# Shaping a minibinder against a SCO1/SenC/PrrC copper insertion factor

The target was a cytochrome oxidase Cu insertion factor from Methylobacteriaceae: MNPICRGIVAALLLSGVGTVDAQETRTATTQRAVRLFDRSLVDTNGVPRLFVSEILARGPVLVSFTFTGCTAFCPAADIVMDDVAERLKRRNPGGVRLITLTLDPLTDTPEQLRRERAAFLHPDRTFLTGQPDDVWAVLDGLGVEGGTRQDHDLAFLLIGRGGAGIRTLSGLAGAEELATLAGDLR

The starting design was a 93-residue minibinder: DLEEIVKNLFKNAKNFEKFMEKQFKKSDNPKKSEKALKKFREKLKKISKFAKKAVDKSDDDDDDDEKIVKEIKKELKKMMLELLDGYFELQKQ

This is the structural model for those sequences.
């Protein structure tokens, strides 16, 4: 029995942290069964917009999420979305809408959301809230957990015109990758 | 409402820093991670001093306030994008 061989095997096992799939923080594109509920959402100016027949019917969208009091993923998502907006201006002007939907419609009235996200009100981004039941239905259909947990998974959804070809990217994604994927939407 | 807007810009930048610190801890390159974060903190300090001075000098001229906010926002965005790019460059190694 060779104790050197056992030591080598033990050392290899200790370095196996990179094989844990739960720690694969790299952006992964997945296709989920989703439902698109045509509920009325409300922008930060109080203007109602139907999710499917108005927003998605107009063209493809890139979706991110936010809530008031989010101190974890939201600041990073905001910077990524702003950079995607700048990149898409050059690649596909006006071809993809950037929307950010609240996870907490109870707190995030249009006025509250406008105050909290004033620094990130980009002309090409639309921030959306609505009546709680409408927002909950849209989130549930998208397979997104609502609420104010700081450990929410960072996610982006790529949705083609009319809801075609829905893809989810989980985790921190680079703006170049997102802009490329969004620019390929139809 | 200049002071409140600027305060929220820096609150957001500080929260961004904390989030990125957690991402860098998952990295296999702690020396370069610490260097990138230290550089970001130093720049944030400098911009914060400039912003405080600019807010204190403001006389509620809406045109001047808008220009101050725009410039601070531009610099903070530039810094945050640089930190993000640095993170993704380390992930390639």
């Amino acid at each position: 029995m060779n104790p050197i061989c056992r030591g080598i095997v033990a050392a290899l096992l200790l370095s196996g942290v990179g094989t844990v799939d739960a720690q694969e923080t790299r952006t992964a594109t997945t296709q989920r069964a989703v439902r698109l509920f045509d509920r009325s959402l409300v922008d930060t100016n109080g203007v109602p917009r139907l999710f499917v027949s108005e927003i998605l019917a107009r063209g493809p969208v890139l979706v991110s999420f936010t809530f008031t009091g989010c101190t974890a993923f939201c600041p990073a998502a905001d910077i990524v979305m702003d950079d995607v907006a700048e990149r898409l201006k050059r690649r596909n002007p006006g071809g993809v809408r950037l929307i950010t939907l609240t996870l907490d419609p109870l707190t995030d009235t249009p006025e509250q959301l406008r105050r909290e996200r004033a620094a990130f009100l980009h002309p090409d981004r639309t921030f959306l809230t609505g009546q709680p039941d409408d927002v909950w239905a849209v989130l549930d259909g998208l397979g997104v957990e609502g609420g104010t947990r700081q450990d929410h998974d960072l996610a982006f959804l790529l949705i083609g015109r009319g809801g075609a070809g829905i893809r989810t990217l989980s985790g921190l994604a680079g703006a170049e990758e997102l802009a490329t994927l969004a620019g390929d939407l139809r | 409402d200049l002071e409140e807007i600027v305060k929220n810009l820096f609150k957001n930048a500080k929260n961004f820093e904390k989030f990125m610190e957690k991402q860098f801890k998952k990295s296999d390159n702690p020396k370069k991670s610490e260097k990138a974060l230290k550089k970001f903190r130093e720049k944030l300090k400098k911009i914060s001093k400039f912003a405080k001075k600019a807010v204190d000098k403001s006389d509620d001229d809406d045109d001047d306030d808008e220009k101050i906010v725009k410039e601070i926002k531009k610099e903070l965005k530039k810094m945050m994008l640089e930190l993000l790019d640095g993170y993704f460059e380390l992930q390639k190694q």

The site on the target centred on a nonpolar stretch of Phe73, Pro75, Ala76, Ile79 and Val80. Around it lay the Leu172 to Gly174 loop, the acidic pair Asp82 and Asp83, and a rim near Phe120. The binder faced this surface with helices 1 and 3.

All structures and binding outcomes here came from computation, and none was measured. In each round, a script made two mutations in the running best, and they were kept only if predicted binding improved.

## The Leu172 loop and the nonpolar centre

In round 1, with L9Q and F88N made, binding was predicted to be poorer than in the starting design. The binder's Leu9 had rested against target Ala119, and its Phe88 had covered target Leu172, Ala173 and Gly174. Glutamine found no lasting partner and asparagine only grazed the loop. Both polar replacements probably gave up nonpolar packing.

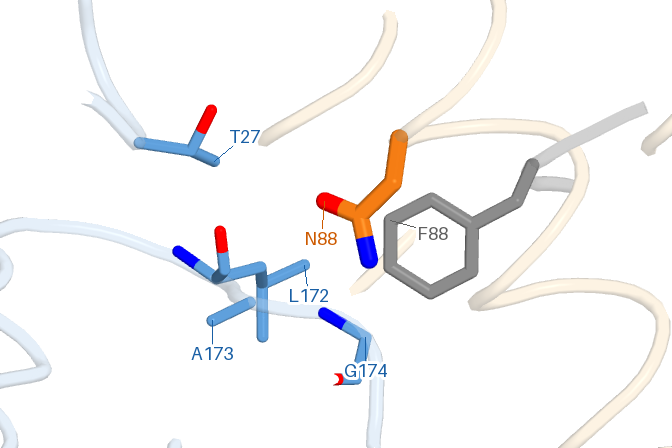
F88N beside target Leu172, Ala173 and Gly174, with the old side chain in gray, the new one in orange and target residues in blue. Each close-up shows one of several predicted models, with close polar atoms joined by dashes; the text counts only contacts that most of the models share.

Round 2 changed the binder by N12T and L84G, and the computed outcome was a steep decline. The binder's Asn12 had met target Pro75 and Phe120, while its Leu84 had bridged target Ile79 and Leu172. The variant could not be placed reliably on the target. Glycine removes the side chain and tends to loosen a helix, making L84G a plausible cause, although N12T may have contributed.

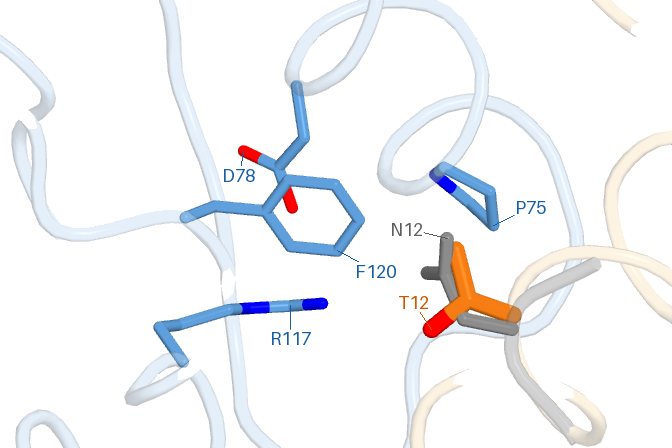
N12T with target Pro75, Asp78, Arg117 and Phe120.

With F16L and F88S in round 3, the modelled association seemed to deteriorate. Binder Leu16 retained the phenylalanine's contacts with target Pro75 and Ala76, but the small serine lost hold of the target's Leu172 loop. New salt bridges, from binder Lys73 to target Asp82 and binder Lys77 to target Asp83, apparently did not compensate.

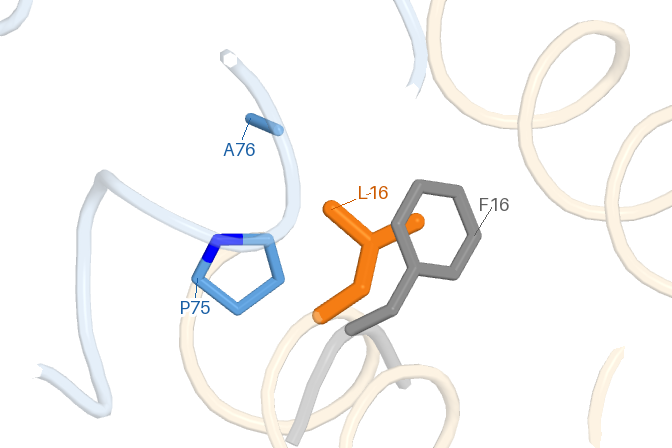
F16L with target Pro75 and Ala76.

On the prediction for round 4, Q23H and L84P would have made binding much weaker. Binder Gln23 had only brushed target Leu172, whereas binder Leu84 had sat against both that residue and target Ile79. No trustworthy bound arrangement emerged. Proline lacks the backbone hydrogen needed for helical hydrogen bonding, so it may have distorted helix 3.

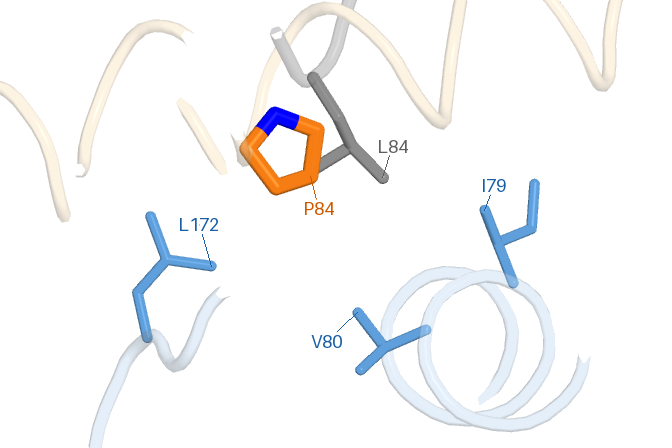
L84P with target Ile79, Val80 and Leu172.

## Thr71, the acidic pair and the periphery

In round 5, the N15Y and K73G variant's predicted affinity rose above the running best, which until then was the starting design. Binder Tyr15 lay against target Thr71, as the asparagine had. Binder Lys73 had touched target Ala119, while the glycine just skimmed target Leu121. The binder shifted, bringing its Val69 onto target Phe120, taking its Leu84 off target Ile79 and leaving its Asp85 near the like charge of target Asp83.

The broader ring may have suited the threonine, or removing the lysine may have allowed a better seating. Their effects could not be separated, and both mutations were carried forward.

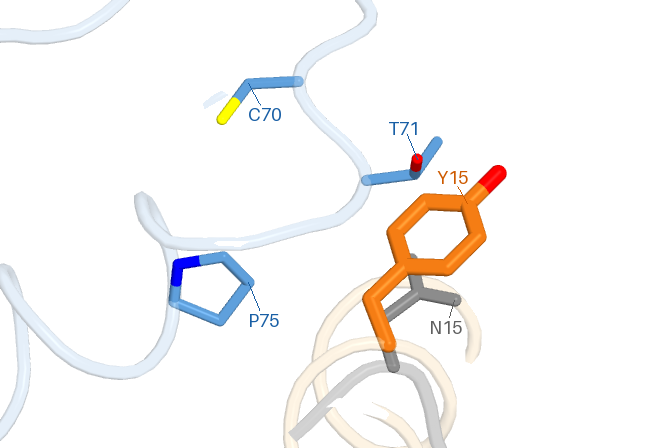
N15Y with target Cys70, Thr71 and Pro75.

Round 6 swapped in D1R and K26I, and the design was expected to bind much like the running best. Neither position made a lasting contact with the target before or after, which probably explains why reversing one charge and removing another mattered so little.

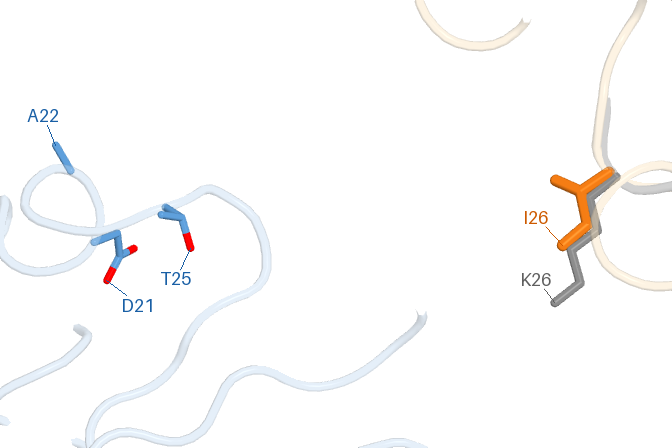
K26I with target Asp21, Ala22 and Thr25.

Once Y15F and K77M were made in round 7, predicted binding was far poorer. Binder Phe15 still met target Thr71, though without a hydroxyl. Binder Met77 stayed against target Ile79 and Asp82 and reached Phe120, but a neutral side chain could not keep the lysine's salt bridge to Asp82. Binder Val69 also lost target Phe120. The missing charge pair was a likely cause, although the hydroxyl may have mattered too.

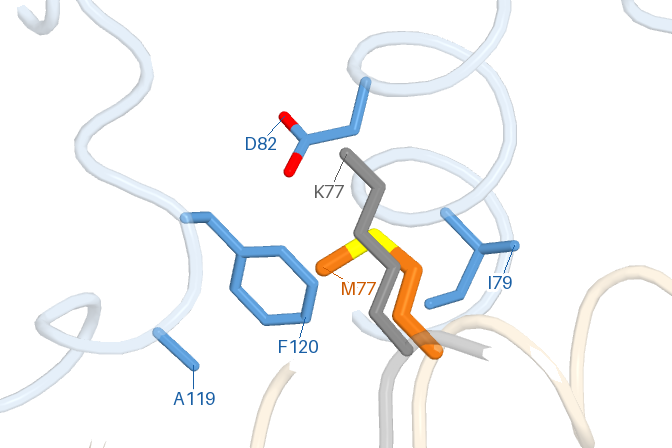
K77M with target Ile79, Asp82, Ala119 and Phe120.

Round 8 brought F16L and L81F, and the computed outcome was essentially no change. Binder Leu16 again preserved the contacts with target Pro75 and Ala76. Binder Phe81 kept the leucine's partners, target Ile79 and Asp83, and added Asp82 and Glu86, while binder Asp85 paired with target Arg87. The ring's extra neighbours were acidic, so they perhaps offered a nonpolar side chain little benefit.

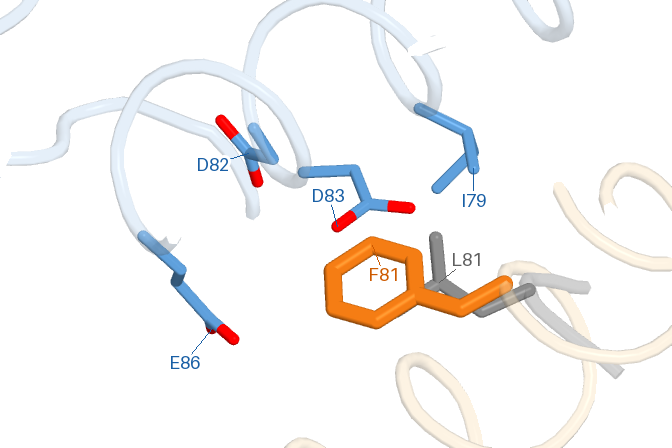
L81F with target Ile79, Asp82, Asp83 and Glu86.

## Ile79, Val80 and the Phe120 rim

With N12S and L84V in round 9, association seemed to weaken in the model. Binder Asn12 had hydrogen-bonded to target Arg117, whereas serine only grazed target Pro75 and Phe120. Binder Leu84 had leaned on target Leu172, but valine scarcely reached target Val80. Binder Val69 also came off target Phe120. Both replacements were probably too short, and valine is less comfortable in a helix.

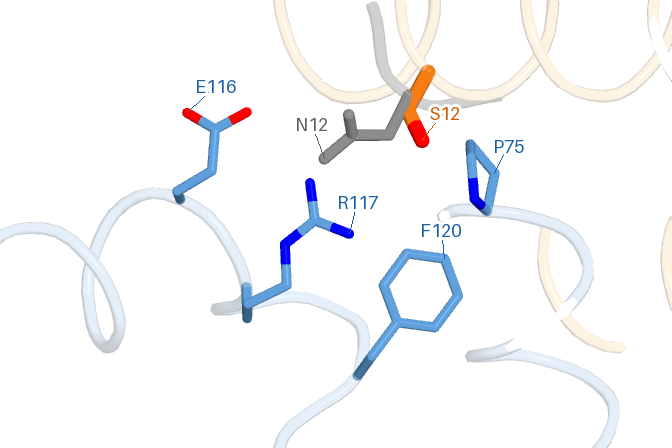
N12S with target Pro75, Glu116, Arg117 and Phe120.

Round 10's prediction was that M80F and L84F would make binding much weaker. Binder Phe80 added target Phe120 to the methionine's contact with Ile79, and binder Phe84 added target Ala76 and Val80 to Leu172. However, binder Met20 lost target Leu172, and binder Val69 lost target Phe120. Two rigid rings may have crowded the centre and displaced their neighbours.

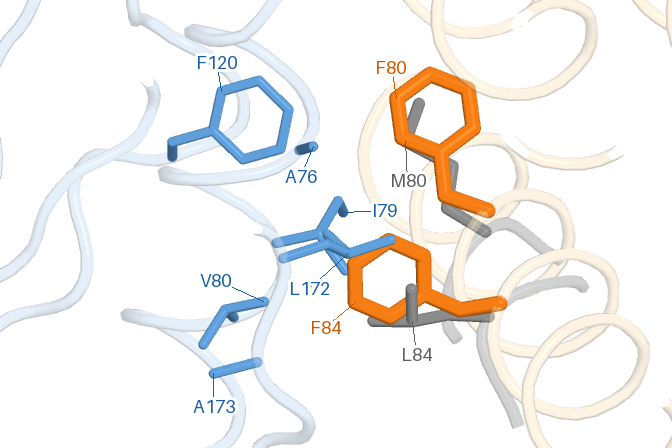
L84F and M80F with target Ala76, Ile79, Val80, Phe120 and Leu172.

In round 11, the L9F and M80L variant's computed affinity sank below the running best. Binder position 9 moved from target Leu121 to Ala118 and Ala119, and position 80 kept target Ile79. Target Phe120 gained the binder's Leu80 and Lys77 as neighbours but lost its Val69. This rearranged rim may have fitted less well, though the contacts did not single out either mutation.

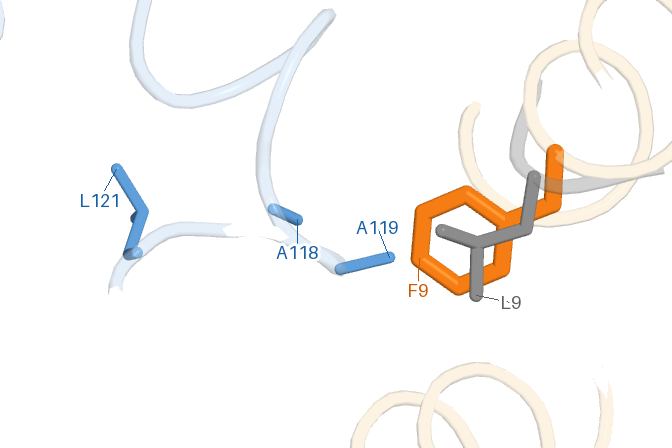
L9F with target Ala118, Ala119 and Leu121.

## Along the loop from Leu172 to Gly174

Swapping in K11M and F88M in round 12 left predicted binding about level with the running best. Binder position 11 had no stable target contact in either form. Methionine only brushed the target's Leu172 to Gly174, where the phenylalanine had packed. The contacts did not explain this tolerance, although staying nonpolar may have helped.

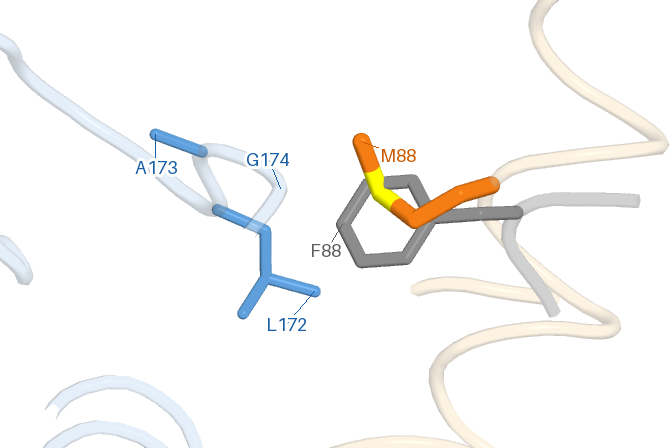
F88M with target Leu172, Ala173 and Gly174.

When V69L and F88K were made in round 13, binding was expected to be far poorer. Binder Val69 had nestled against target Phe120 and Leu121, and leucine held neither. Binder Lys88 hydrogen-bonded to the backbone of target Leu172 and touched Gly174, but lacked the ring's broad coverage. The lost rim packing, a charge beside a nonpolar loop, or both could have been responsible.

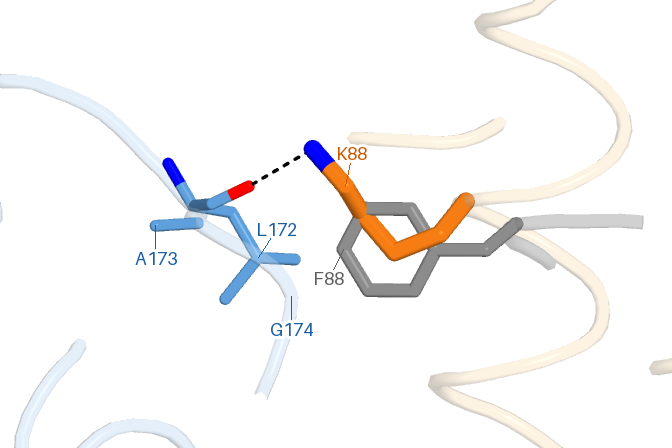
F88K with target Leu172, Ala173 and Gly174.

## Asp83 and the Arg115 to Leu121 segment

Round 14 introduced N8R and L81I, and the predicted outcome was an improvement. Binder Arg8, like the asparagine before it, only grazed target Arg115. Binder Ile81 kept target Asp83 but gave up Ile79, which the binder's Phe16 and Leu84 now reached. Binder Lys77 also left target Ile79 and gained a hydrogen bond to the backbone of target Leu121. The benefit may therefore have come indirectly, through resettled neighbours. Both mutations joined the running best.

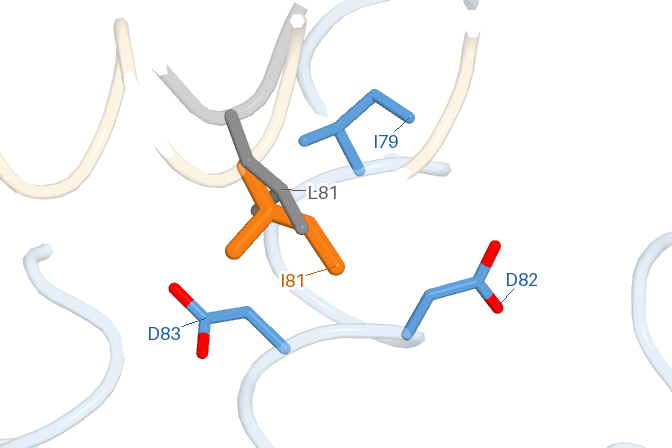
L81I with target Ile79, Asp82 and Asp83.

With L9A and S27N in round 15, the modelled association seemed to hold. Binder Leu9 had by then only a faint contact with target Leu121, and alanine settled against target Phe120. Nearby, binder Ile5 gained target Ala118 and binder Arg8 gained target Glu116, possibly offsetting the lost bulk. Binder position 27, in a loop, stayed out of the interface.

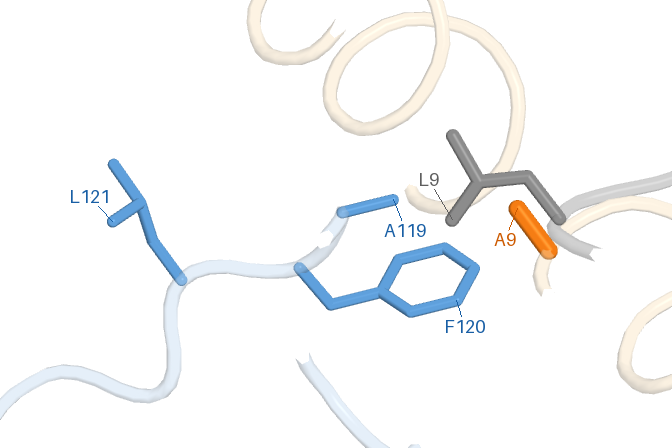
L9A with target Ala119, Phe120 and Leu121.

## Phe73 and the surroundings of Leu172

As predicted in round 16, F19L and Q23I would have made binding far weaker. Binder Phe19 had spanned target Phe73, Ala76 and Leu172, whereas leucine merely skimmed Ala72 and Ala76. Binder Gln23 had rested on target Leu172, which isoleucine hardly reached. The binder shifted, its Asn12 losing target Pro75 and its Met20 losing target Leu172. The ring had probably helped seat helix 1, though the glutamine may have shared that role.

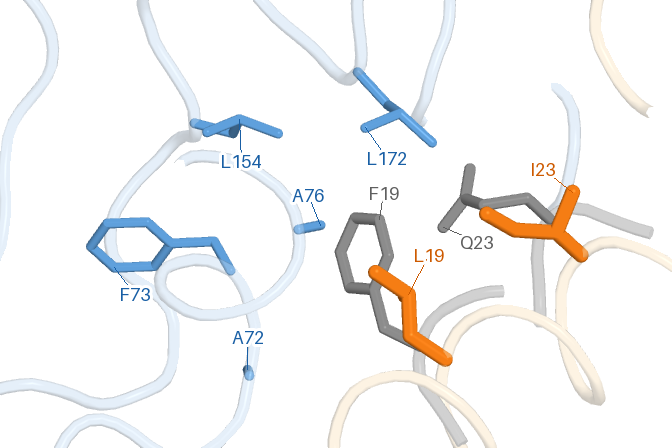
F19L and Q23I with target Ala72, Phe73, Ala76, Leu154 and Leu172.

In round 17, the I81V and F88Y variant's expected affinity fell below the running best. Binder position 81 traded target Asp83 for Ile79. Binder Tyr88 kept the ring's packing on target Leu172, Ala173 and Gly174 and added hydrogen bonds to their backbone. These contacts did not explain the decline, though stripping water from the hydroxyl or shortening the isoleucine may have carried a cost.

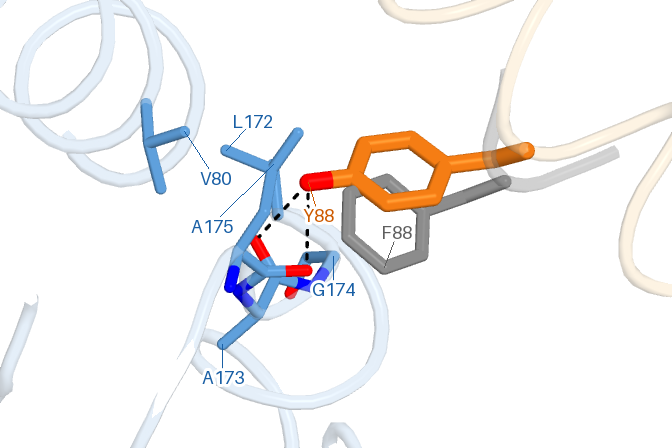
F88Y with target Val80, Leu172, Ala173, Gly174 and Ala175.

## The interface as a whole

The best design came from round 14, carried N8R, N15Y, K73G and L81I, and was predicted to bind far better than the start, with a confidently modelled interface.

Its sequence was: DLEEIVKRLFKNAKYFEKFMEKQFKKSDNPKKSEKALKKFREKLKKISKFAKKAVDKSDDDDDDDEKIVKEIGKELKKMMIELLDGYFELQKQ

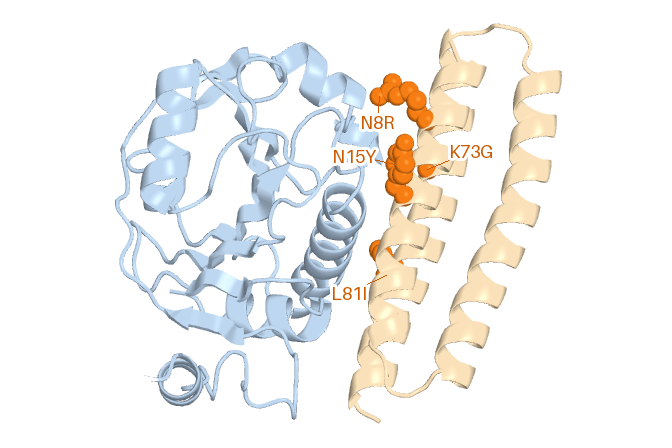
The whole final complex, with the target in pale blue, the binder in pale orange and side chains that differ from the start as orange spheres.

The predictions favored a nonpolar binder face of Phe16, Phe19, Met20, Met80, Leu84, Tyr87 and Phe88, laid across the target's Phe73 to Val80 stretch and Leu172 loop. Because mutations came in pairs, the preferences of single positions remained inferences. Binder position 84 seemed to need leucine's size and helical character, since variants with glycine, proline, valine or phenylalanine all fared worse. Phenylalanine was favored at binder position 19 and flexible methionine at 80. Leucine appeared tolerable at 16, as did methionine at 88, where every variant with a polar or charged group lost ground.

At the edges, the predictions favored binder Lys77 opposite target Asp82, binder Val69 against target Phe120 and binder Asn12 beside target Pro75. They also favored two binder pairs, Tyr15 with Gly73 and Arg8 with Ile81. They argued against neutralizing the binder's Lys77, enlarging its central side chains, or interrupting helix 3 at position 84. Extra contacts alone did not ensure better predicted binding, which seemed to depend on the nonpolar centre and its edges fitting together.